# Side-chain replacements in a nanobody designed against an MmcQ/YjbR protein

The target was a bacterial DNA-binding protein of the MmcQ/YjbR family, possibly a single domain of it.

Target sequence: MKKPIAFSFVLDELFSIHPTVKPMFGCHAIYHGEKIVLITRNKPEHAYDNGVWVATTPEHHDSLKSEFPSLRSINLFGSKETAWQNIPAEADDFEEAVLKACAHICKGDKRIGKIPKAKKRKKS

Starting nanobody (VHH) sequence: QVQLQESGGGLVQPGGSLRLSCAASGTLSDIILMGWYRQAPGKERELVASIFAYGSADYAESVEGRFTISRDNVKNTLYLQMNSLKPEDTAMYYCRDILEDSWGQGTQVTVSS

Computed backbone of the complex, before any changes:
């Protein structure tokens, strides 16, 4: 059975970049071109990790945290530092923070988004 | 890029069981989200089961209760235990590093009497 897209209002906010969506059981990966920018998740299991996961890199976590105070690591990914940070669904500022992140994406914020390794082309 | 190789497919009778394996060339514990997909003739690939690094698993409704995905980070192997197999489970089965979009070559499962 197909599940609805969690926090689907992000697609409206990203309209100008023509986002594409790939479903993943209770999660939906949102792309700008070949870059994955967000994953949305809203499931009863592991609810601590529900929210909007922002694709980034460890170098940008501090600057993003200063703009998005509720950002936190994703427990489902284990104890390792990863490229992803969650805007949690339980945060008091959840919707405001997600709208701000979408605005950054639409403006081409280089801290957000990554190309999957299999799709990267080798440079000379 | 992680290299993935499936094995364990074959011919089995309805009601039977198979265990598929997916060997990863890298460190499986570094792979955030792994999945098994299947593609029946004339159909698109569909996600059957997925598992996060910390072991949380999800399943398609058509296989829930019959299939179990698991990972062995010591052996760098992802598994799909398939029980109570039905003819509609007949497909080519692929493992995938979902977030990095890496696919294996596939292993055939055929369920027929």
């Amino acid at each position: 059975m197909k599940k609805p897209i969690a926090f689907s209002f992000v697609l409206d906010e990203l309209f100008s970049i023509h986002p594409t969506v790939k479903p993943m059981f209770g999660c939906h990966a949102i792309y700008h071109g070949e870059k994955i920018v967000l994953i949305t998740r809203n499931k009863p299991e592991h609810a601590y990790d529900n929210g909007v996961w922002v694709a980034t890199t460890p170098e940008h976590h501090d600057s993003l945290k200063s703009e998005f105070p509720s950002l936190r690591s994703i427990n489902l990914f284990g104890s390792k530092e990863t490229a992803w940070q969650n805007i949690p669904a339980e945060a008091d500022d959840f919707e405001e923070a997600v709208l701000k992140a979408c605005a950054h994406i639409c403006k081409g914020d280089k801290r957000i988004g990554k190309i999957p390794k299999a799709k990267k082309r080798k440079k000379s | 890029q992680v290299q993935l190789q499936e094995s364990g497919g074959g011919l089995v009778q309805p009601g039977g069981s198979l265990r598929l394996s997916c060997a990863a060339s890298g460190t499986l514990s570094d792979i955030i989200l792994m999945g098994w997909y299947r593609q029946a003739p004339g159909k698109e690939r569909e996600l059957v089961a997925s598992i996060f690094a910390y072991g949380s698993a999800d399943y398609a409704e058509s296989v829930e209760g019959r299939f179990t995905i698991s990972r062995d980070n010591v052996k760098n192997t992802l598994y799909l235990q398939m029980n109570s197999l039905k003819p509609e489970d007949t497909a080519m089965y692929y493992c995938r590093d979902i977030l990095e979009d890496s696919w294996g070559q596939g292993t055939q499962v055929t369920v027929s009497s």

The site comprised hydrophobic target residues, including M24, F25, W53, L76 and F77, along with K43, K80 and the lysine-rich stretch from K114 to K119. Numbering is sequential along each chain and follows no antibody scheme. All structures, and all judgments that binding rose, fell or held, were computed rather than measured. Each step altered the best nanobody so far, termed the template, and was compared with it.

## CDR2 and the edges of the site

Step 1 combined D58E in CDR2 with S102D in CDR3. D58 had rested on target F25 and formed a salt bridge with target K43, while S102 had grazed target A118. The variant greatly underperformed in silico. No reliable binding mode emerged, and neither replacement could be blamed individually.

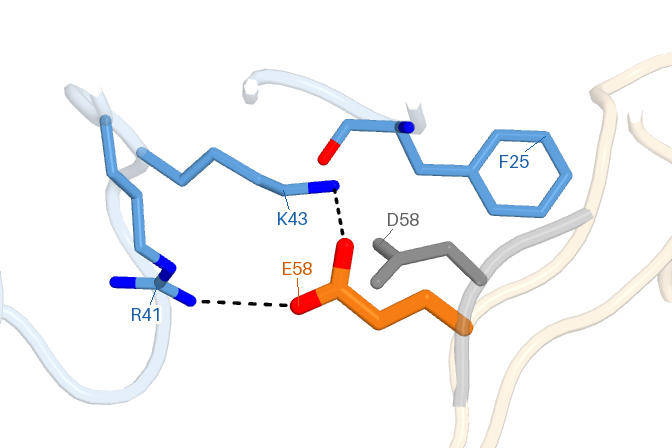
D58E beside target F25, R41 and K43, with the old side chain in gray, the new one in orange and target residues in blue. Throughout, dashed lines are the polar contacts of just the one model drawn; the discussion ignores those that don't recur across predictions.

Step 2 paired D30Y in CDR1 with Y54D in CDR2. D30 had brushed target K80, and Y54 had lain against target L76 and G78, sharing a backbone hydrogen bond with L76. The pair was predicted to be very harmful. The complex could not be modelled with confidence; a carboxylate beside a leucine may have contributed.

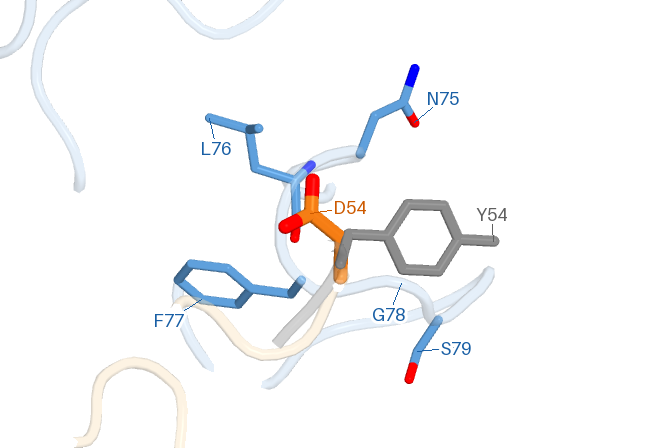
Y54D with target N75, L76, F77, G78 and S79.

Step 3 made D58E alone, lengthening the acid that contacted target F25 and K43. It underperformed in silico. E58 kept those contacts but approached target E45, suggesting charge repulsion. The larger loss in step 1 therefore probably involved S102D.

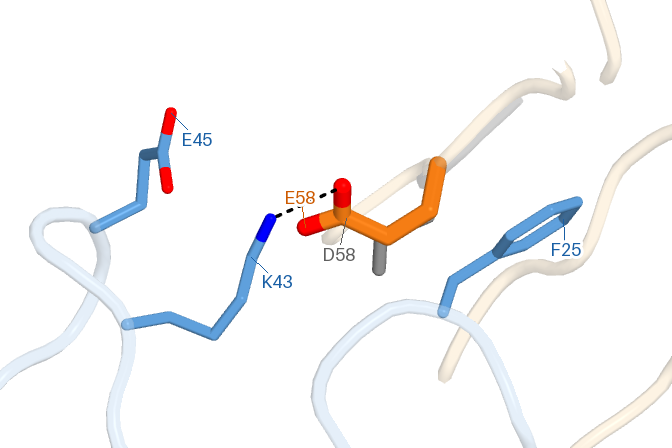
D58E with target F25, K43 and E45.

Step 4 introduced S50V in CDR2, where the serine had sat against target F25. This was predicted to be severely harmful. No dependable complex was obtained, leaving the cause unclear, although valine both removes a hydroxyl and branches close to the backbone.

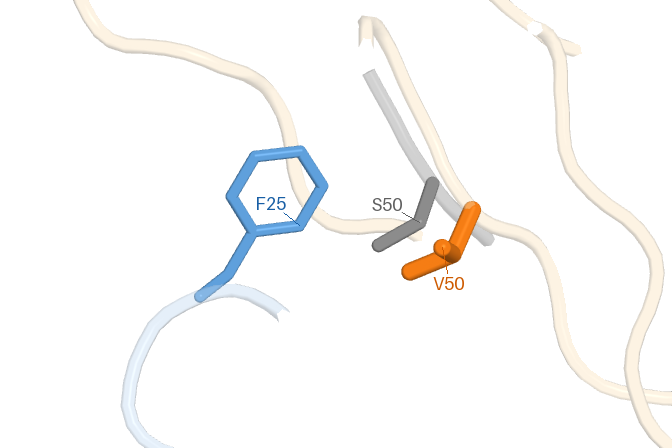
S50V with target F25.

In step 5, D30G removed a side chain at the margin of target K80, and D58E again extended the partner of target F25 and K43. The variant underperformed in silico, much as D58E had alone. Contacts at both positions persisted, with no close approach to target E45, so repulsion may not fully explain the cost of glutamate.

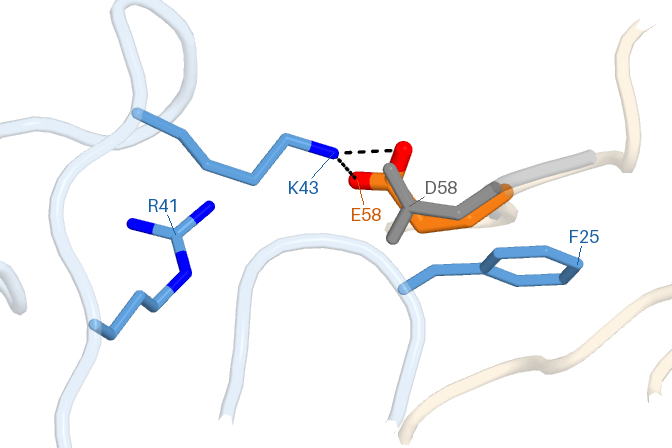
D58E with target F25, R41 and K43.

Step 6 made S56N in CDR2, at a serine in faint contact with target H46 and L76. The replacement was predicted to be harmless. N56 fitted more closely against both, to no evident advantage, and the starting design remained the template.

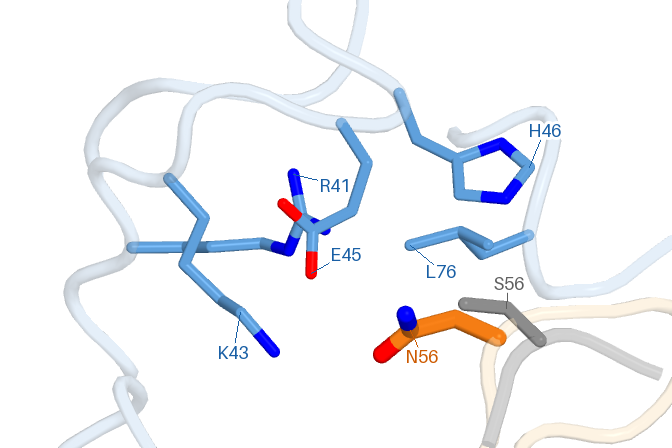
S56N with target R41, K43, E45, H46 and L76.

## The L76–F77 patch and position 59

Step 7 combined F52W and Y54T in CDR2. F52 had nestled against target W53, L76 and F77, while Y54 had contacted target L76 and G78. The variant outperformed the template in silico and replaced it. W52 kept the same partners, whereas T54 retained only packing on L76. The larger indole may have filled the hydrophobic patch better, but the two effects were not separated.

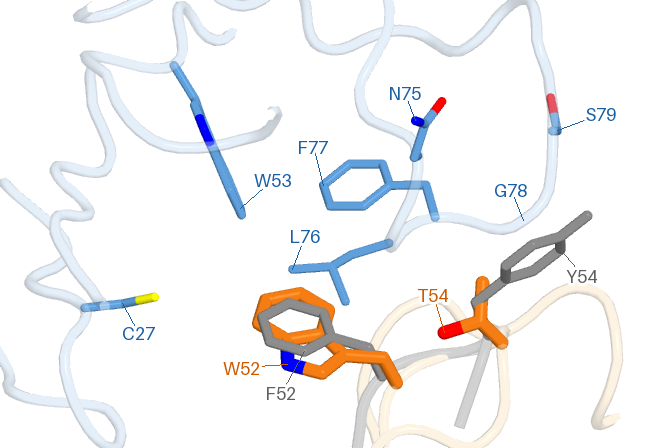
F52W and Y54T with target C27, W53, N75, L76, F77, G78 and S79.

Step 8 made Y59L in CDR2, where the tyrosine had scarcely reached target F25. It was predicted to be harmless, and the template was unchanged. L59 stayed equally peripheral, and a new hydrogen bond from binder T54 to the backbone of target L76 brought no clear benefit.

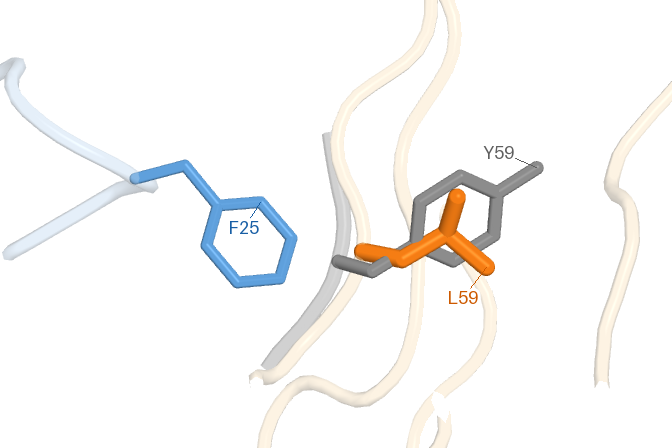
Y59L with target F25.

Step 9 introduced I32P in CDR1, at an isoleucine lying on target F77. The replacement was predicted to be helpful and entered the template. P32 maintained that contact, binder L99 now reached F77 too, and binder A53 gained a backbone hydrogen bond with target L76. Proline restricts the backbone and may have held the loop in a favorable shape.

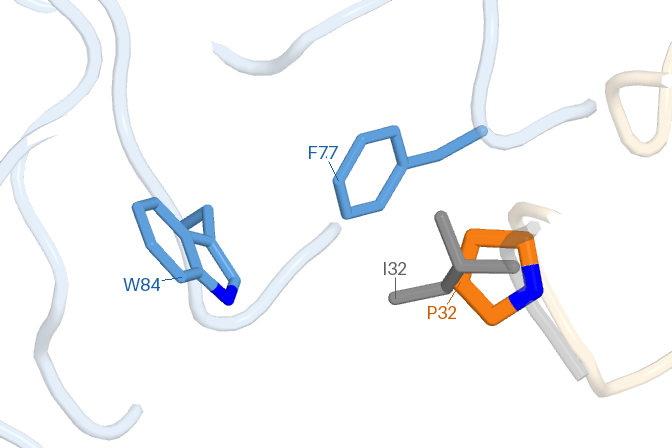
I32P with target F77 and W84.

Step 10 combined W52I and T54I. W52 had spanned target W53, L76 and F77, and T54 had adjoined L76. The variant underperformed in silico by a wide margin. Both isoleucines touched L76, and I52 kept F77 but fell short of W53. Binder A53 lost its hydrogen bond and binder S56 lost its hold on target H46, although binder L99 gained target W84. Position 52 probably needed an aromatic ring, but T54I may have shared the blame.

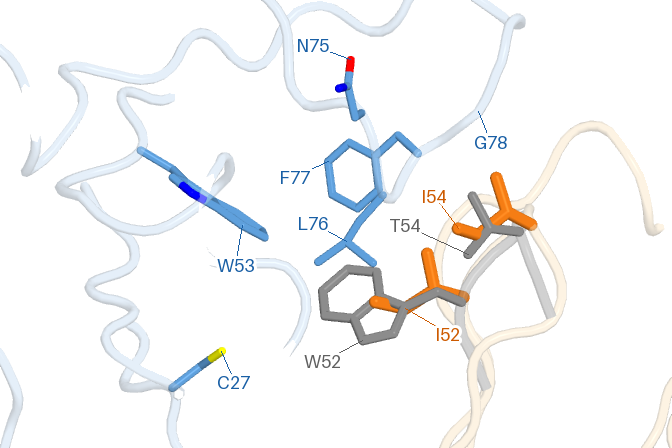
W52I and T54I with target C27, W53, N75, L76, F77 and G78.

Step 11 placed Y59M at the tyrosine skirting target F25. It was predicted to be harmless and was not carried forward. Like leucine, methionine hardly met the target, suggesting a tolerant position.

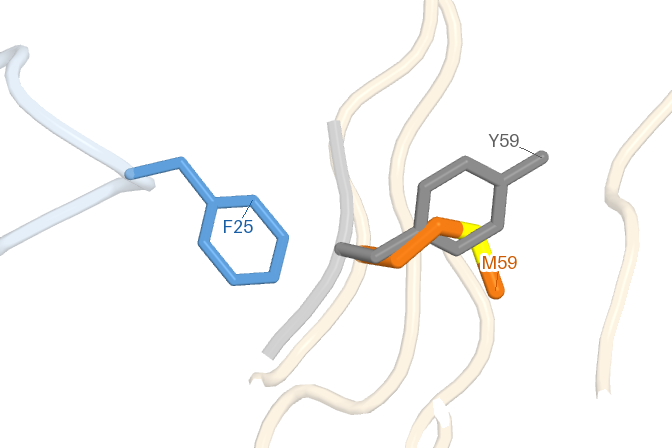
Y59M with target F25.

## The M24 surface and CDR3

Step 12 made S50Y, at the serine facing target F25. The variant outperformed the template in silico and succeeded it. Y50 covered target M24 and F25 and hydrogen-bonded to the M24 backbone. Binder P32 also gained target E81, and binder D101 gained target P116. Given the valine result, the benefit probably came from a flat ring with a far-reaching hydroxyl rather than from hydrophobicity alone.

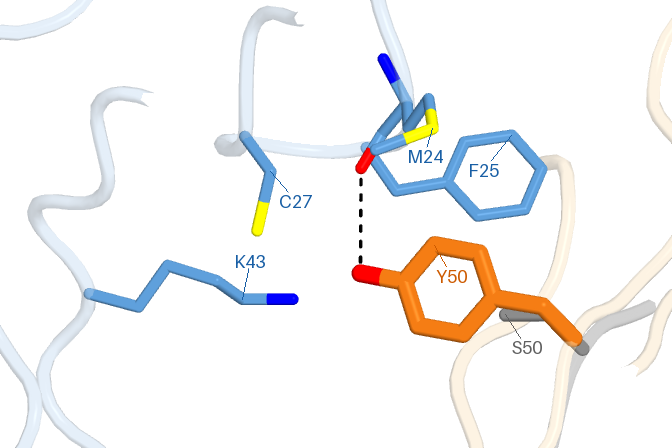
S50Y with target M24, F25, C27 and K43.

Step 13 introduced I98V in CDR3, where the isoleucine had only skimmed target M24. This was predicted to be highly harmful. V98 had no persistent target contact, and both the Y50 hydrogen bond and the packing of D101 on target P116 disappeared. I98 may have supported neighboring binder residues, making it more important than its own contact implied.

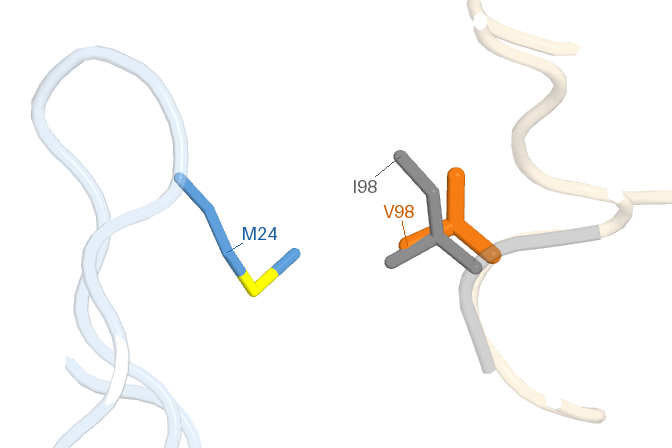
I98V with target M24.

Step 14 paired D30V with L99V in CDR3. In this template, D30 had formed a salt bridge with target K80, and L99 had leaned on target F77. The pair markedly underperformed in silico. V30 could not keep the salt bridge, and V99 left F77, merely grazing target W84 and P116. Binder Q1 lost its contacts with target A118, and binder P32 parted from target E81. Lost charge, shorter reach or both could have been responsible.

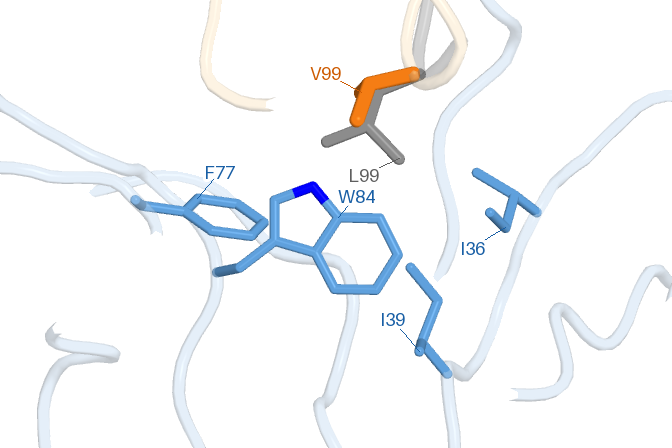
L99V with target I36, I39, F77 and W84.

## Around F25 and K43

Step 15 made D58N, turning the acid that touched target F25 and paired with target K43 into an amide. It was predicted to be harmful. N58 stayed on F25 without the salt bridge. Since the two side chains are similar in size, the missing charge was the likely cause.

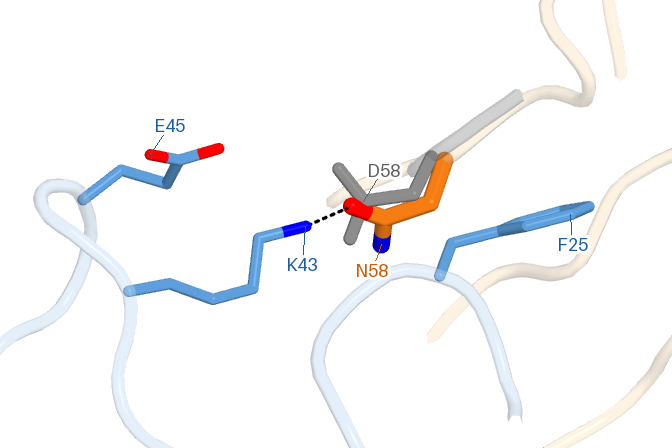
D58N with target F25, K43 and E45.

In step 16, D58Y put an aromatic ring in place of the same partner of target F25 and K43. The variant strongly underperformed in silico. Y58 abandoned both and lay against target E45. Binder L99 gained target M24, but the Q1 contacts with target A118 and the P32 contact with target E81 were lost. Together, the replacements at 58 suggested a need for both negative charge and a short side chain.

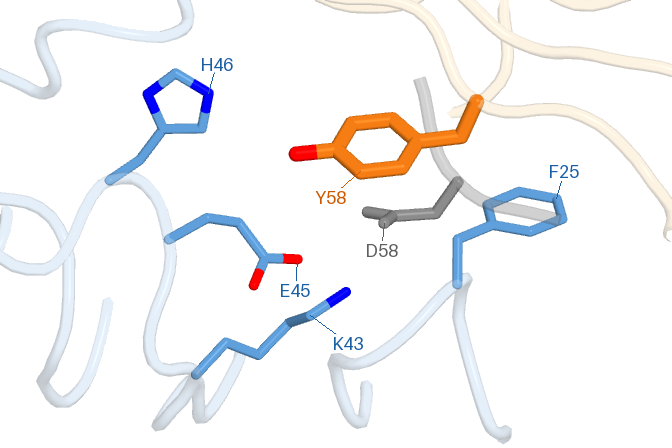
D58Y with target F25, K43, E45 and H46.

Step 17 combined P32T and Y50E. P32 had contacted target F77 and E81, while Y50 had covered target M24 and F25 and bonded to the M24 backbone. The combination was predicted to be very harmful. T32 kept only F77, and E50 only F25. Binder I98 settled onto M24, but binder L99 left F77 and binder Q1 left target A118. A freer loop and a charge on a nonpolar surface were both plausible causes.

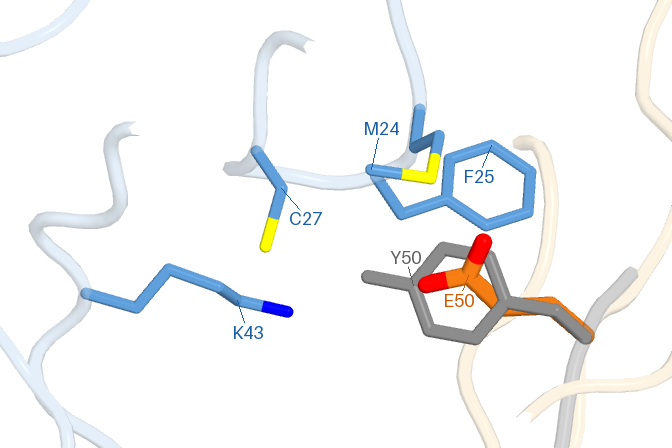
Y50E with target M24, F25, C27 and K43.

## The interface as a whole

The best design came from step 12. It carried I32P, S50Y, F52W and Y54T, and greatly outperformed the starting nanobody in silico, with a confidently predicted interface.

Final nanobody sequence: QVQLQESGGGLVQPGGSLRLSCAASGTLSDIPLMGWYRQAPGKERELVAYIWATGSADYAESVEGRFTISRDNVKNTLYLQMNSLKPEDTAMYYCRDILEDSWGQGTQVTVSS

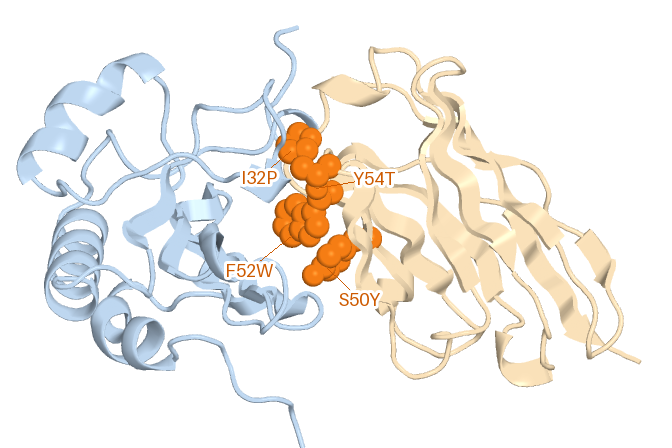
The whole final complex, with the target in pale blue, the binder in pale orange and side chains that differ from the start as orange spheres.

The predictions favored aromatic binder residues on both hydrophobic patches. Tyrosine at 50 covered target M24 and F25, joined by binder L33, L47 and A60. Tryptophan at 52, introduced together with threonine at 54, met target W53, L76 and F77, with binder P32, A53 and L99 also surrounding F77. The models further favored keeping isoleucine at 98, whereas 59 accepted other hydrophobic residues and 56 accepted asparagine.

Around these patches, the favored design set acids against target lysines: D58 with K43, D30 with K80 and D101 with K119, while binder E100 and Q1 bonded to the target backbone at K117 and A118. Of these, only position 58 was examined alone, and it preferred aspartate.

The predictions argued against a longer or uncharged residue at 58 and against valine at 50 or 98. On the weaker evidence of paired replacements, they also advised against a nonaromatic residue at 52, a shorter one at 99, and acids at 50, 54 or 102.